The target is small ribosomal subunit protein uS8 from Phocaeicola vulgatus: MTDPIADYLTRLRNAISAKHRVVEVPASNLKKEITKILFDKGYILNYKFVEDGPQGTIKVALKYDSVNKVNAIKKLIRVSTPGLRKYTGYKDMPRVINGLGIAIISTSKGVMTNKEAAELKIGGEVLCYVY

The starting binder is an antibody Fv: VH: EVQLVESGGGLVQPGRSLRLSCAASGFDIDDVDINWVRQAPGKGLEWVSGISGWIRSASYADSVQGRFTISRDNGKNSLYLQMNSLRAEDTALYFCAKTSNKPGFPSAMDVWGQGTMVTVSS VL: QSELTQPRSVSGSPGQSVTISCTGSSSDIGAGNLVHWYQQHPGKAPKLLISGNSRASSGVPDRFSGSKSGNTASLTISGLQAEDEADYYCQSKERKPDTLVFGTGTDVTVL

Here is the predicted structure of the unmutated complex.
């Protein structure tokens, strides 16, 4: 596995396209932090970290509108990859769909959104965009 | 029409048990998180318990942990709260409420029932 | 044990602005969790007004707005009207436990 984050985002995209309700992926600390942000910002219905082996599993319940069944996530875009890392300073924070989406940033103070990183005046590695 | 209707409240002696029901219409209860929230007479809102959609992970306030159990019956599109070892401080109007699935509304409860009253008194 | 602190009561004259504070800690509001605001008229179920700084629906008047700074969220009612007389509750999520927390509630009186 050369890019576990890209794999995670791909599994989410495929599950959304197939209208699945739950997605299970192998856990990692970085995936767990991304998952918490997706939940906190309302992109997934819920999640659970399952200690079912040395690595563990992340269960993600996908979030569909209760009437029209459209998923809360429209796009998941991998930005920084092992083959080409992407960083930003706090003054150059990306605006995702004019502030309607988020960027998830790995910083010295943890994994957070672009807005949170800007408020703390810190930069970091841009992991992905979500909208 | 999206609707939640609570039932099962009543007068009960301390130490006894009671089971509340929350019937949903207009949506599938597994597509959302649902919570029980109570309000003692003249007091504020207190979150009691919640159960996640599809994963069905249950959570409880410290004040009810070990005494209350939240569950679902998807065949009846209903949610239950089993309340054991009831105490006087459990006296309250009990609401069920579903979370919004709109982005930007995480854990916000956009549809509420009208509540069912539980009175725990000798 | 977590609880969001609100003033017990706030009052204003029709047409004036009132602001209700909701103060938490680094484990809830300060952890970046959104704050939701509910209105409750006597004898009625709570009604979701605001999530973060967004109105819950077009049925919520635009005189209601939400904001947040640090560990404190605020609900502002601009141009106070008689029907705004109600109890108001903030709500957030605690970071560590998968639990929700409500504020202590604020009684808004229109003079």
């Amino acid at each position: 596995m050369t890019d576990p984050i890209a794999d995670y985002l791909t599994r989410l995209r495929n599950a959304i396209s197939a209208k699945h309700r739950v997605v299970e992926v192998p856990a990692s600390n970085l995936k767990k932090e991304i998952t918490k942000i997706l939940f906190d910002k309302g992109y997934i219905l819920n999640y659970k970290f399952v200690e079912d082996g040395p690595q563990g599993t992340i269960k993600v319940a996908l979030k569909y509108d209760s009437v029209n069944k459209v998923n809360a996530i429209k796009k998941l875009i991998r930005v920084s990859t092992p083959g080409l890392r992407k960083y930003t300073g706090y003054k150059d924070m990306p605006r995702v769909i004019n502030g309607l989406g988020i960027a998830i940033i790995s910083t010295s103070k943890g994994v957070m959104t672009n807005k949170e990183a800007a408020e703390l005046k810190i930069g970091g590695e841009v992991l992905c965009y979500v909208y | 029409e999206v609707q939640l209707v609570e039932s099962g409240g009543g007068l009960v002696q301390p130490g006894r048990s009671l089971r509340l029901s929350c019937a949903a219409s207009g949506f599938d209860i597994d597509d959302v998180d649902i919570n029980w929230v109570r309000q003692a007479p003249g007091k504020g809102l207190e979150w009691v318990s919640g159960i996640s959609g599809w994963i069905r992970s249950a959570s409880y306030a410290d004040s009810v942990q070990g005494r209350f159990t939240i569950s679902r019956d998807n065949g009846k599109n209903s949610l239950y709260l089993q309340m054991n070892s009831l105490r006087a401080e459990d006296t309250a109007l009990y609401f069920c409420a579903k979370t919004s699935n709109k982005p930007g509304f995480p854990s916000a409860m956009d549809v509420w029932g009208q509540g069912t009253m539980v009175t725990v008194s000798s | 044990q977590s609880e969001l602190t609100q003033p017990r009561s706030v009052s204003g004259s029709p047409g004036q602005s009132v602001t209700i504070s909701c103060t938490g800690s680094s484990s809830d509001i300060g952890a970046g969790n959104l704050v939701h605001w509910y209105q409750q008229h006597p004898g009625k179920a709570p009604k979701l007004l605001i999530s973060g700084n967004s109105r819950a629906s077009s049925g919520v008047p635009d005189r209601f707005s939400g904001s947040k700074s640090g560990n404190t969220a605020s609900l502002t009612i601009s141009g106070l009207q008689a029907e705004d007389e109600a109890d108001y509750y903030c709500q957030s999520k605690e970071r560590k436990p998968d639990t929700l927390v409500f504020g202590t509630g604020t009684d808004v009186t229109v003079l």

The site combines a strand surface around target Asn46, a helix end at target Phe39 to Lys41, and a loop from target Lys63 to Ala72. Heavy CDR2 lies on the strands, heavy CDR3 reaches both helix and loop, heavy CDR1 meets target Arg21 and Lys69, and light CDR3 touches the helix. Binder residues are marked heavy or light and numbered sequentially along each chain. All structures and outcomes here are model predictions, so experiments might show different effects. Each mutant is built on and compared with the parent sequence, meaning the best design so far.

Heavy Ile55Asn is predicted to bind far more weakly than the starting sequence and is dropped. In CDR2, the isoleucine rests against target Tyr47, Lys48, Lys59, Val60 and Ala61, whereas the mutant cannot be placed reliably on the target. A polar amide is probably a poor match for the nonpolar parts of this strand surface.

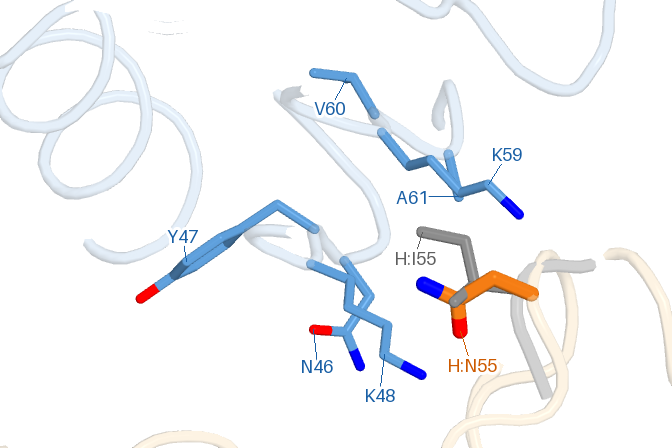
Heavy Ile55Asn is overlaid on the parent pose near target Tyr47, Lys59 and Ala61, with the old side chain gray, the new one orange and target residues blue. Only one of the repeated predictions is pictured each time, with dashes for its possible hydrogen bonds; only those that persist from model to model count as bonds in the text.

Heavy Pro103Phe, in CDR3, scores far below the parent sequence. The proline sits against target Ala72, and with phenylalanine the model finds no convincing binding mode. The larger ring may not fit, or the loop may need proline's constrained backbone.

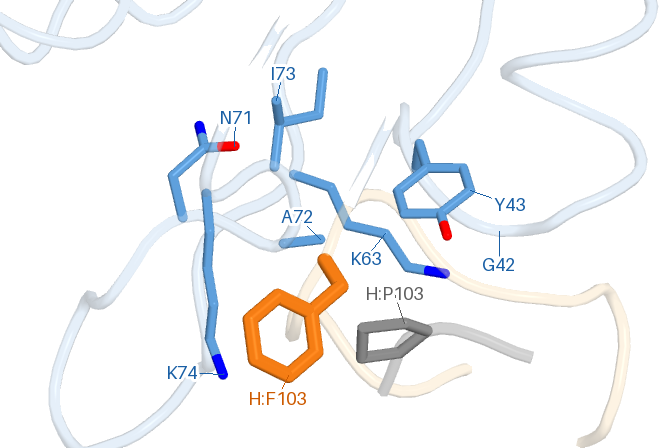
Heavy Pro103Phe is overlaid on the parent pose near target Tyr43, Lys63 and Ala72.

Heavy Ser107Phe is predicted to improve binding and is carried forward. The CDR3 serine only grazes target Phe39, while phenylalanine packs against both Phe39 and Asp40, plausibly covering nonpolar surface on the helix. Hydrogen bonds also rearrange elsewhere: heavy Ser52 replaces heavy Asp33 as the partner of target Asn46, heavy Lys98 reaches target Ser66, and CDR3 backbone bonds to target Lys41 and Lys63 disappear.

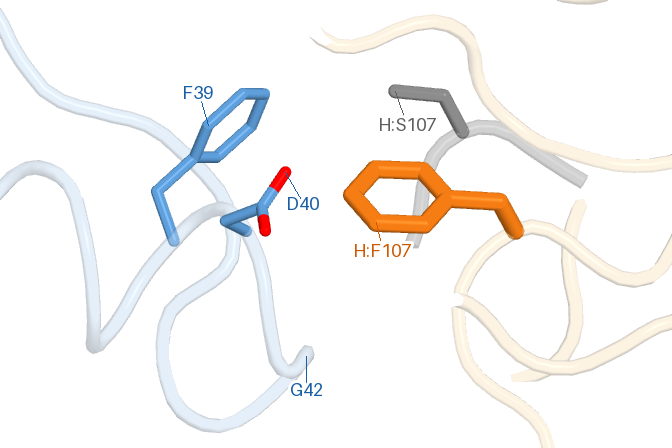
Heavy Ser107Phe is shown with target Phe39, Asp40 and Gly42.

Heavy Phe107Ala underperforms the new parent sequence in silico, so phenylalanine stays. Alanine retains only a faint touch on target Phe39, the binder shifts, and the earlier hydrogen bonds return. With both serine and alanine ranking below phenylalanine, this position seems to need a side chain large enough to lie against the helix.

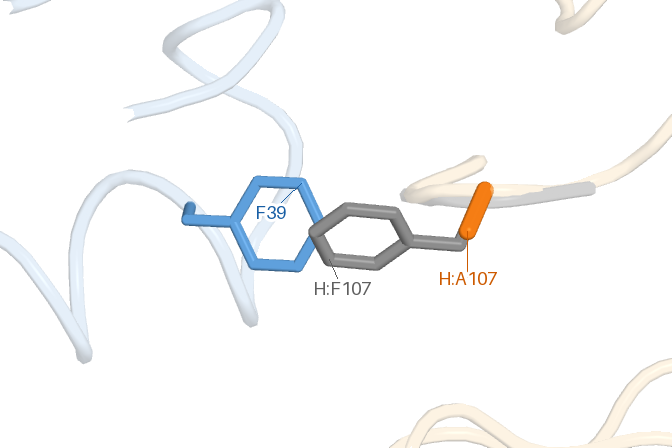
Heavy Phe107Ala is shown beside target Phe39, with the parent overlaid on the mutant pose.

Light Pro97Lys leaves predicted binding about the same and is not kept. Neither residue at this CDR3 position holds a lasting contact with the target. A few heavy chain contacts change, with no evident net effect.

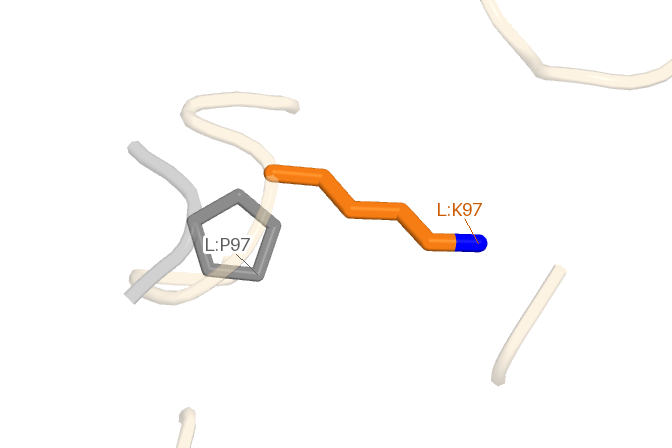
Light Pro97Lys is shown with no target residue close enough to draw.

Light Asn33His, in CDR1, scores level with the parent sequence, which stays as it is. Asparagine brushes target Asp40 and Lys41, and histidine brushes only Asp40. Exchanging these polar side chains at the rim appears to matter little.

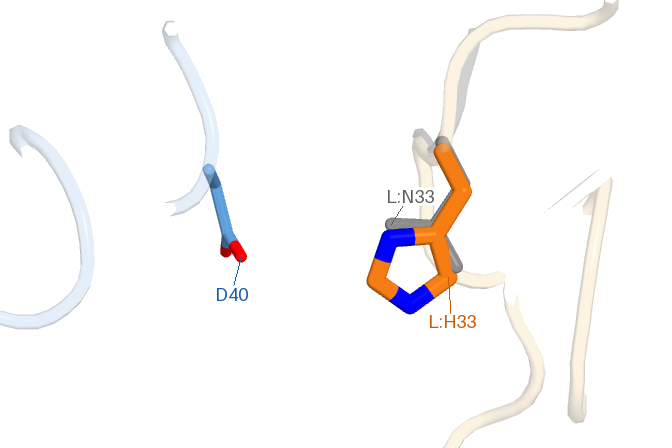
Light Asn33His is shown beside target Asp40, with the parent overlaid on the mutant pose.

Heavy Asn101Phe is predicted to bind more tightly and becomes the parent sequence. The CDR3 asparagine lies against target Lys63 and Tyr64 and hydrogen-bonds to the latter's backbone. Phenylalanine gives up that bond but extends the packing to target Asp65, Val70, Asn71 and Ala72, while its own backbone bonds to target Lys63. A broad ring probably fills the bend of this loop better than a small amide. Nearby, heavy Pro103 gains contact with target Tyr43.

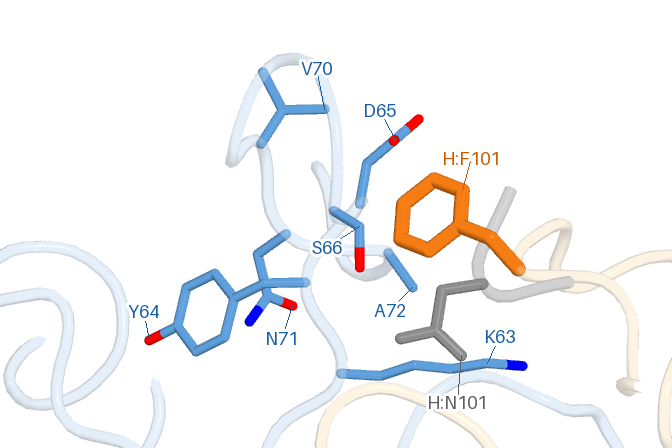
Heavy Asn101Phe is shown with target Lys63, Tyr64, Asp65, Val70, Asn71 and Ala72.

Light Pro97Lys, made on this updated parent sequence, is about neutral in the model and is left out. The position still makes no stable target contact. A salt bridge appears between light Arg95 and target Asp40, but brings no clear predicted benefit.

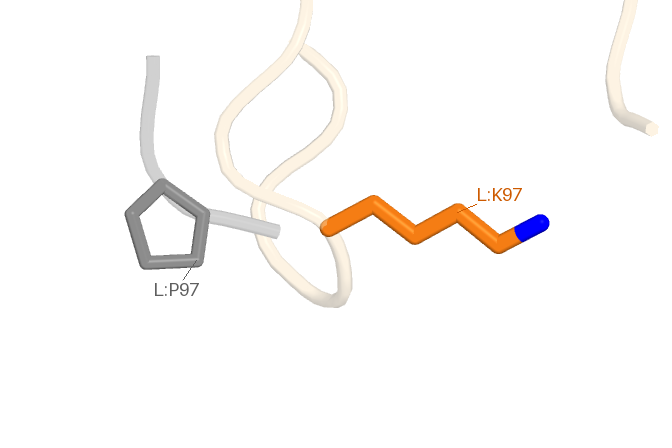
Light Pro97Lys is shown with the parent overlaid on the mutant pose and no target residue in range.

Heavy Pro103Gly is far less likely to bind, by the model. Proline now packs against target Tyr43 and Ala72, and the glycine mutant yields no dependable complex. Glycine removes the ring and frees the backbone, either of which could unsettle CDR3.

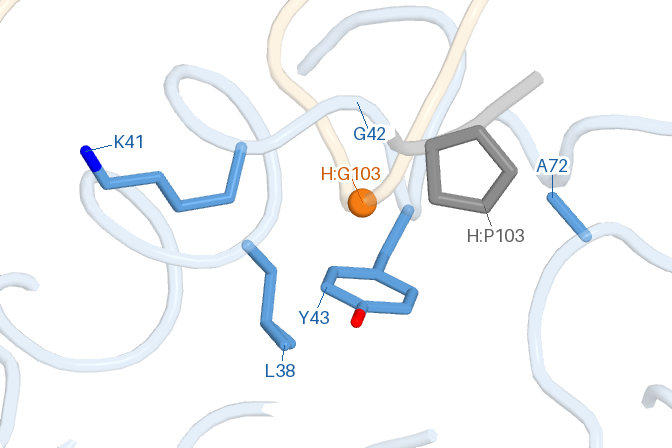
Heavy Pro103Gly is overlaid on the parent pose near target Gly42, Tyr43 and Ala72.

Heavy Pro103Ser is predicted to impair binding severely, and proline stays. In place of the fit against target Tyr43 and Ala72, the binder's whole position becomes uncertain. A small polar side chain apparently supplies neither proline's nonpolar surface nor its stiffness.

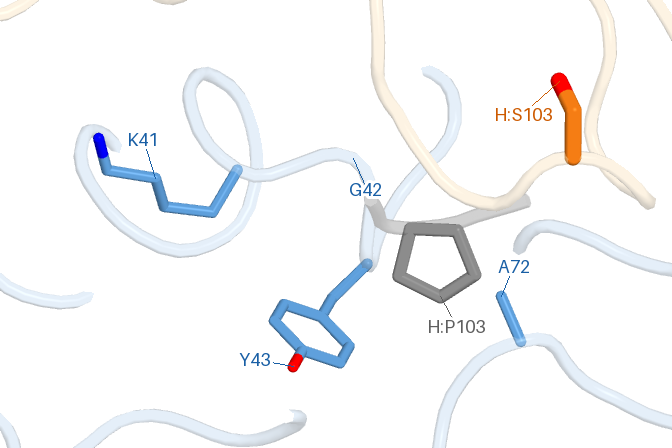
Heavy Pro103Ser is overlaid on the parent pose near target Lys41, Tyr43 and Ala72.

Heavy Pro106Tyr scores far below the parent sequence and is discarded. This CDR3 proline lies against target Asp40 and Lys41, and the tyrosine mutant has no trustworthy docked arrangement. Crowding at the helix end or a change in loop shape could be responsible, but this mutation alone cannot separate them.

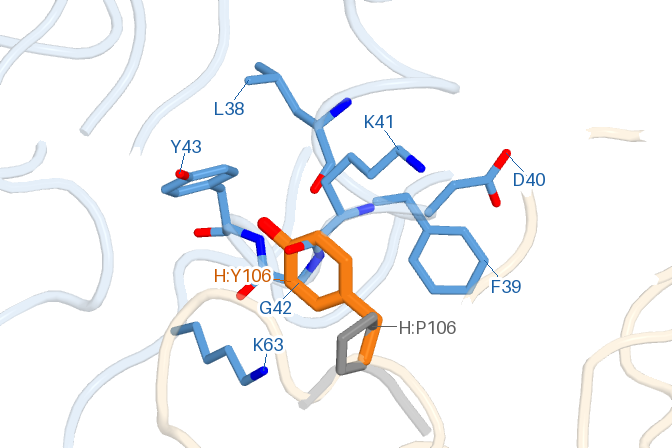
Heavy Pro106Tyr is overlaid on the parent pose near target Asp40, Lys41 and Gly42.

Heavy Asp31Ser outperforms the parent sequence in silico and is carried forward. This CDR1 position loses its salt bridge to target Arg21 but keeps its hydrogen bond to target Ser66, and heavy Asp28 gains a salt bridge to target Lys69. Removing a charge from this aspartate-rich loop may let a neighbor pair more favorably. Exposed salt bridges often contribute little, because both partners must shed water to form them.

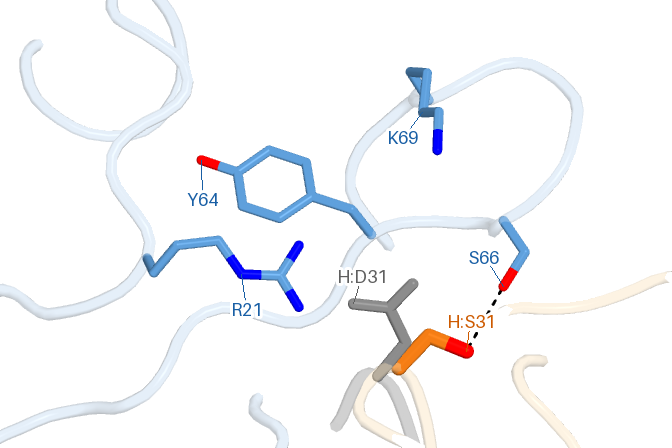
Heavy Asp31Ser is shown with target Arg21, Tyr64, Ser66 and Lys69.

Light Asn33Tyr is predicted to bind more weakly and is set aside. Asparagine has no persistent target contact in this parent sequence, and tyrosine only skims target Asp40. Meanwhile, that aspartate loses its packing with heavy Phe107 and its salt bridge with light Lys93, and the light Gly32 backbone lets go of target Lys41. The bulky ring seems to disturb its neighbors while adding little itself.

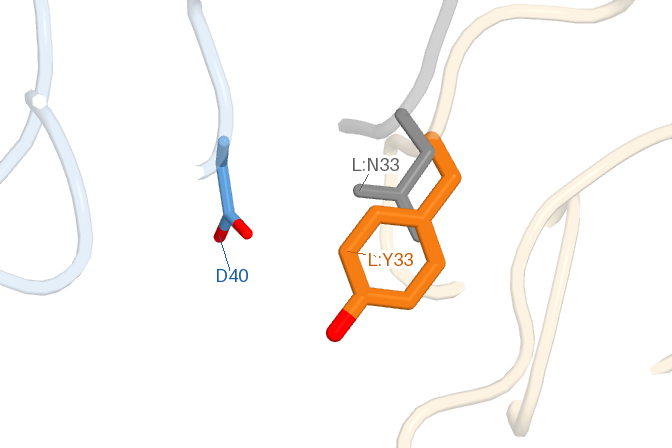
Light Asn33Tyr is shown beside target Asp40.

Heavy Ser31Trp scores below the parent sequence, so serine remains. Tryptophan trades the hydrogen bond to target Ser66 for packing against target Arg21, Tyr64, Ser66 and Lys69. Elsewhere, the heavy Asp28 backbone loses its bond to target Ser66, and heavy CDR2 contacts rearrange. The extra surface probably fails to repay the lost hydrogen bonds.

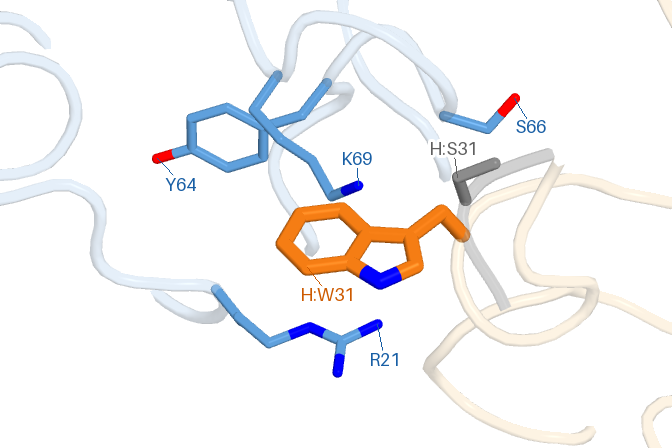
Heavy Ser31Trp is shown with target Arg21, Tyr64, Ser66 and Lys69.

Heavy Asp30Tyr, in CDR1, is predicted to impair binding greatly and is dropped. Both residues make only glancing contact with target Leu45, so the local contacts do not explain the result. Across the interface, heavy Phe107 and light Lys93 lose target Asp40 and light Gly32 loses target Lys41, which suggests an indirect effect on how the binder sits.

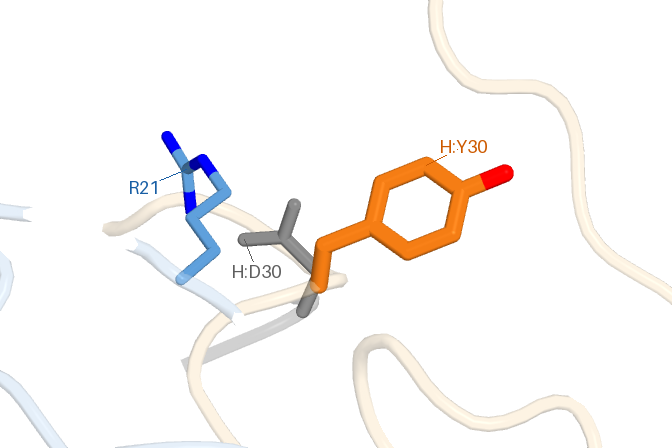
Heavy Asp30Tyr is shown beside target Arg21.

Heavy Ile55Val is less likely to bind, by the model, and is not adopted. Isoleucine spans target Val22, Asn46, Tyr47, Lys59, Val60 and Ala61, while valine, just one carbon smaller, holds no consistent contact. Heavy Trp54 leaves target Arg21 for target Tyr47, Lys48 and Lys59, perhaps compensating in part. Reach appears to matter here as well as hydrophobicity.

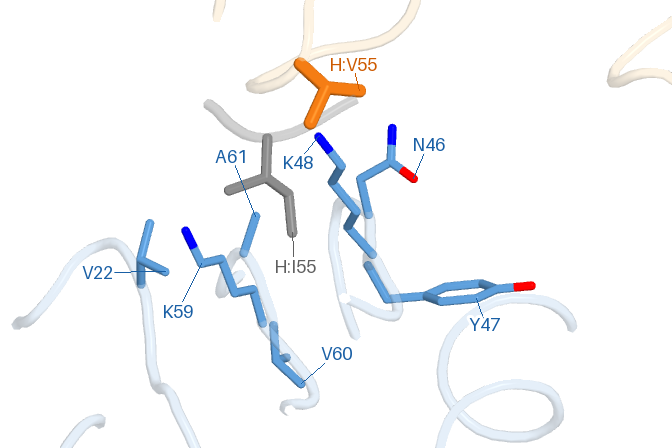
Heavy Ile55Val is shown with target Val22, Asn46, Tyr47, Lys59 and Ala61.

Heavy Pro103Ala underperforms in silico by a wide margin, leaving the parent sequence unchanged. Alanine still meets target Tyr43 but no longer reaches target Ala72, and the bond from light Gly32 to target Lys41 is lost. Since phenylalanine, glycine and serine also fare badly, the likely requirement is proline's particular shape and backbone restraint.

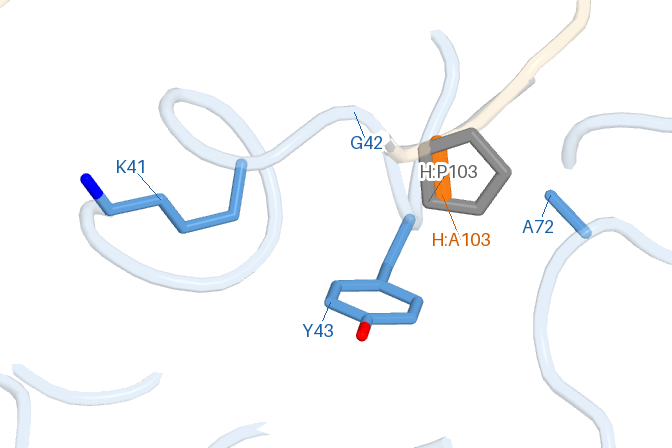
Heavy Pro103Ala is shown with target Lys41, Gly42, Tyr43 and Ala72.

The best design overall is heavy Asp31Ser + Asn101Phe + Ser107Phe, with the light chain unchanged. It scores far above the start, and its interface is modelled with confidence.

Its sequence is: VH: EVQLVESGGGLVQPGRSLRLSCAASGFDIDSVDINWVRQAPGKGLEWVSGISGWIRSASYADSVQGRFTISRDNGKNSLYLQMNSLRAEDTALYFCAKTSFKPGFPFAMDVWGQGTMVTVSS VL: QSELTQPRSVSGSPGQSVTISCTGSSSDIGAGNLVHWYQQHPGKAPKLLISGNSRASSGVPDRFSGSKSGNTASLTISGLQAEDEADYYCQSKERKPDTLVFGTGTDVTVL

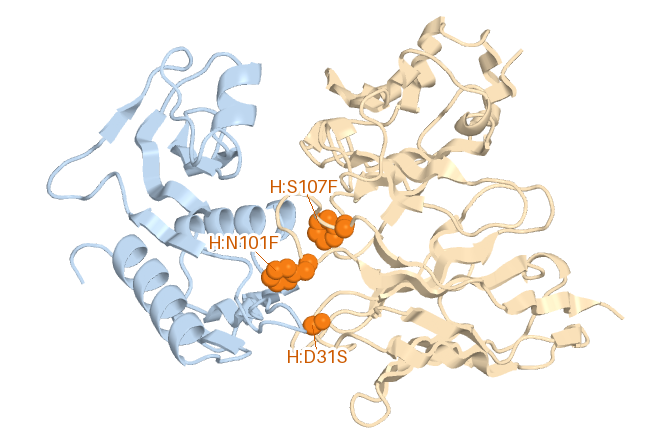
The whole final complex is shown with the target pale blue, the binder pale orange and the side chains that differ from the start as orange spheres.

Against this target, the predictions favor an interface carried mainly by nonpolar heavy chain residues. Heavy 101 and 107 do best with phenylalanine, the first against the target loop from Lys63 to Ala72 and the second against target Phe39 and Asp40. Between them, heavy 103 and 106 favor proline, and heavy 55 needs the hydrophobic reach of isoleucine across the strands. At the edges, the model prefers polar contacts: a small, neutral hydrogen-bonding residue at heavy 31 for target Ser66, accompanied in the best design by salt bridges from heavy Asp28 to target Lys69 and from light Lys93 to target Asp40.

The predictions argue against replacing either heavy CDR3 proline, shrinking heavy 107, or making heavy 55 shorter or polar. They also disfavor large aromatics at heavy 30, heavy 31 and light 33, and show nothing to gain from lysine at light 97. Added bulk is expected to help where heavy CDR3 can lay it against open target surface, and to be a risk around the rim.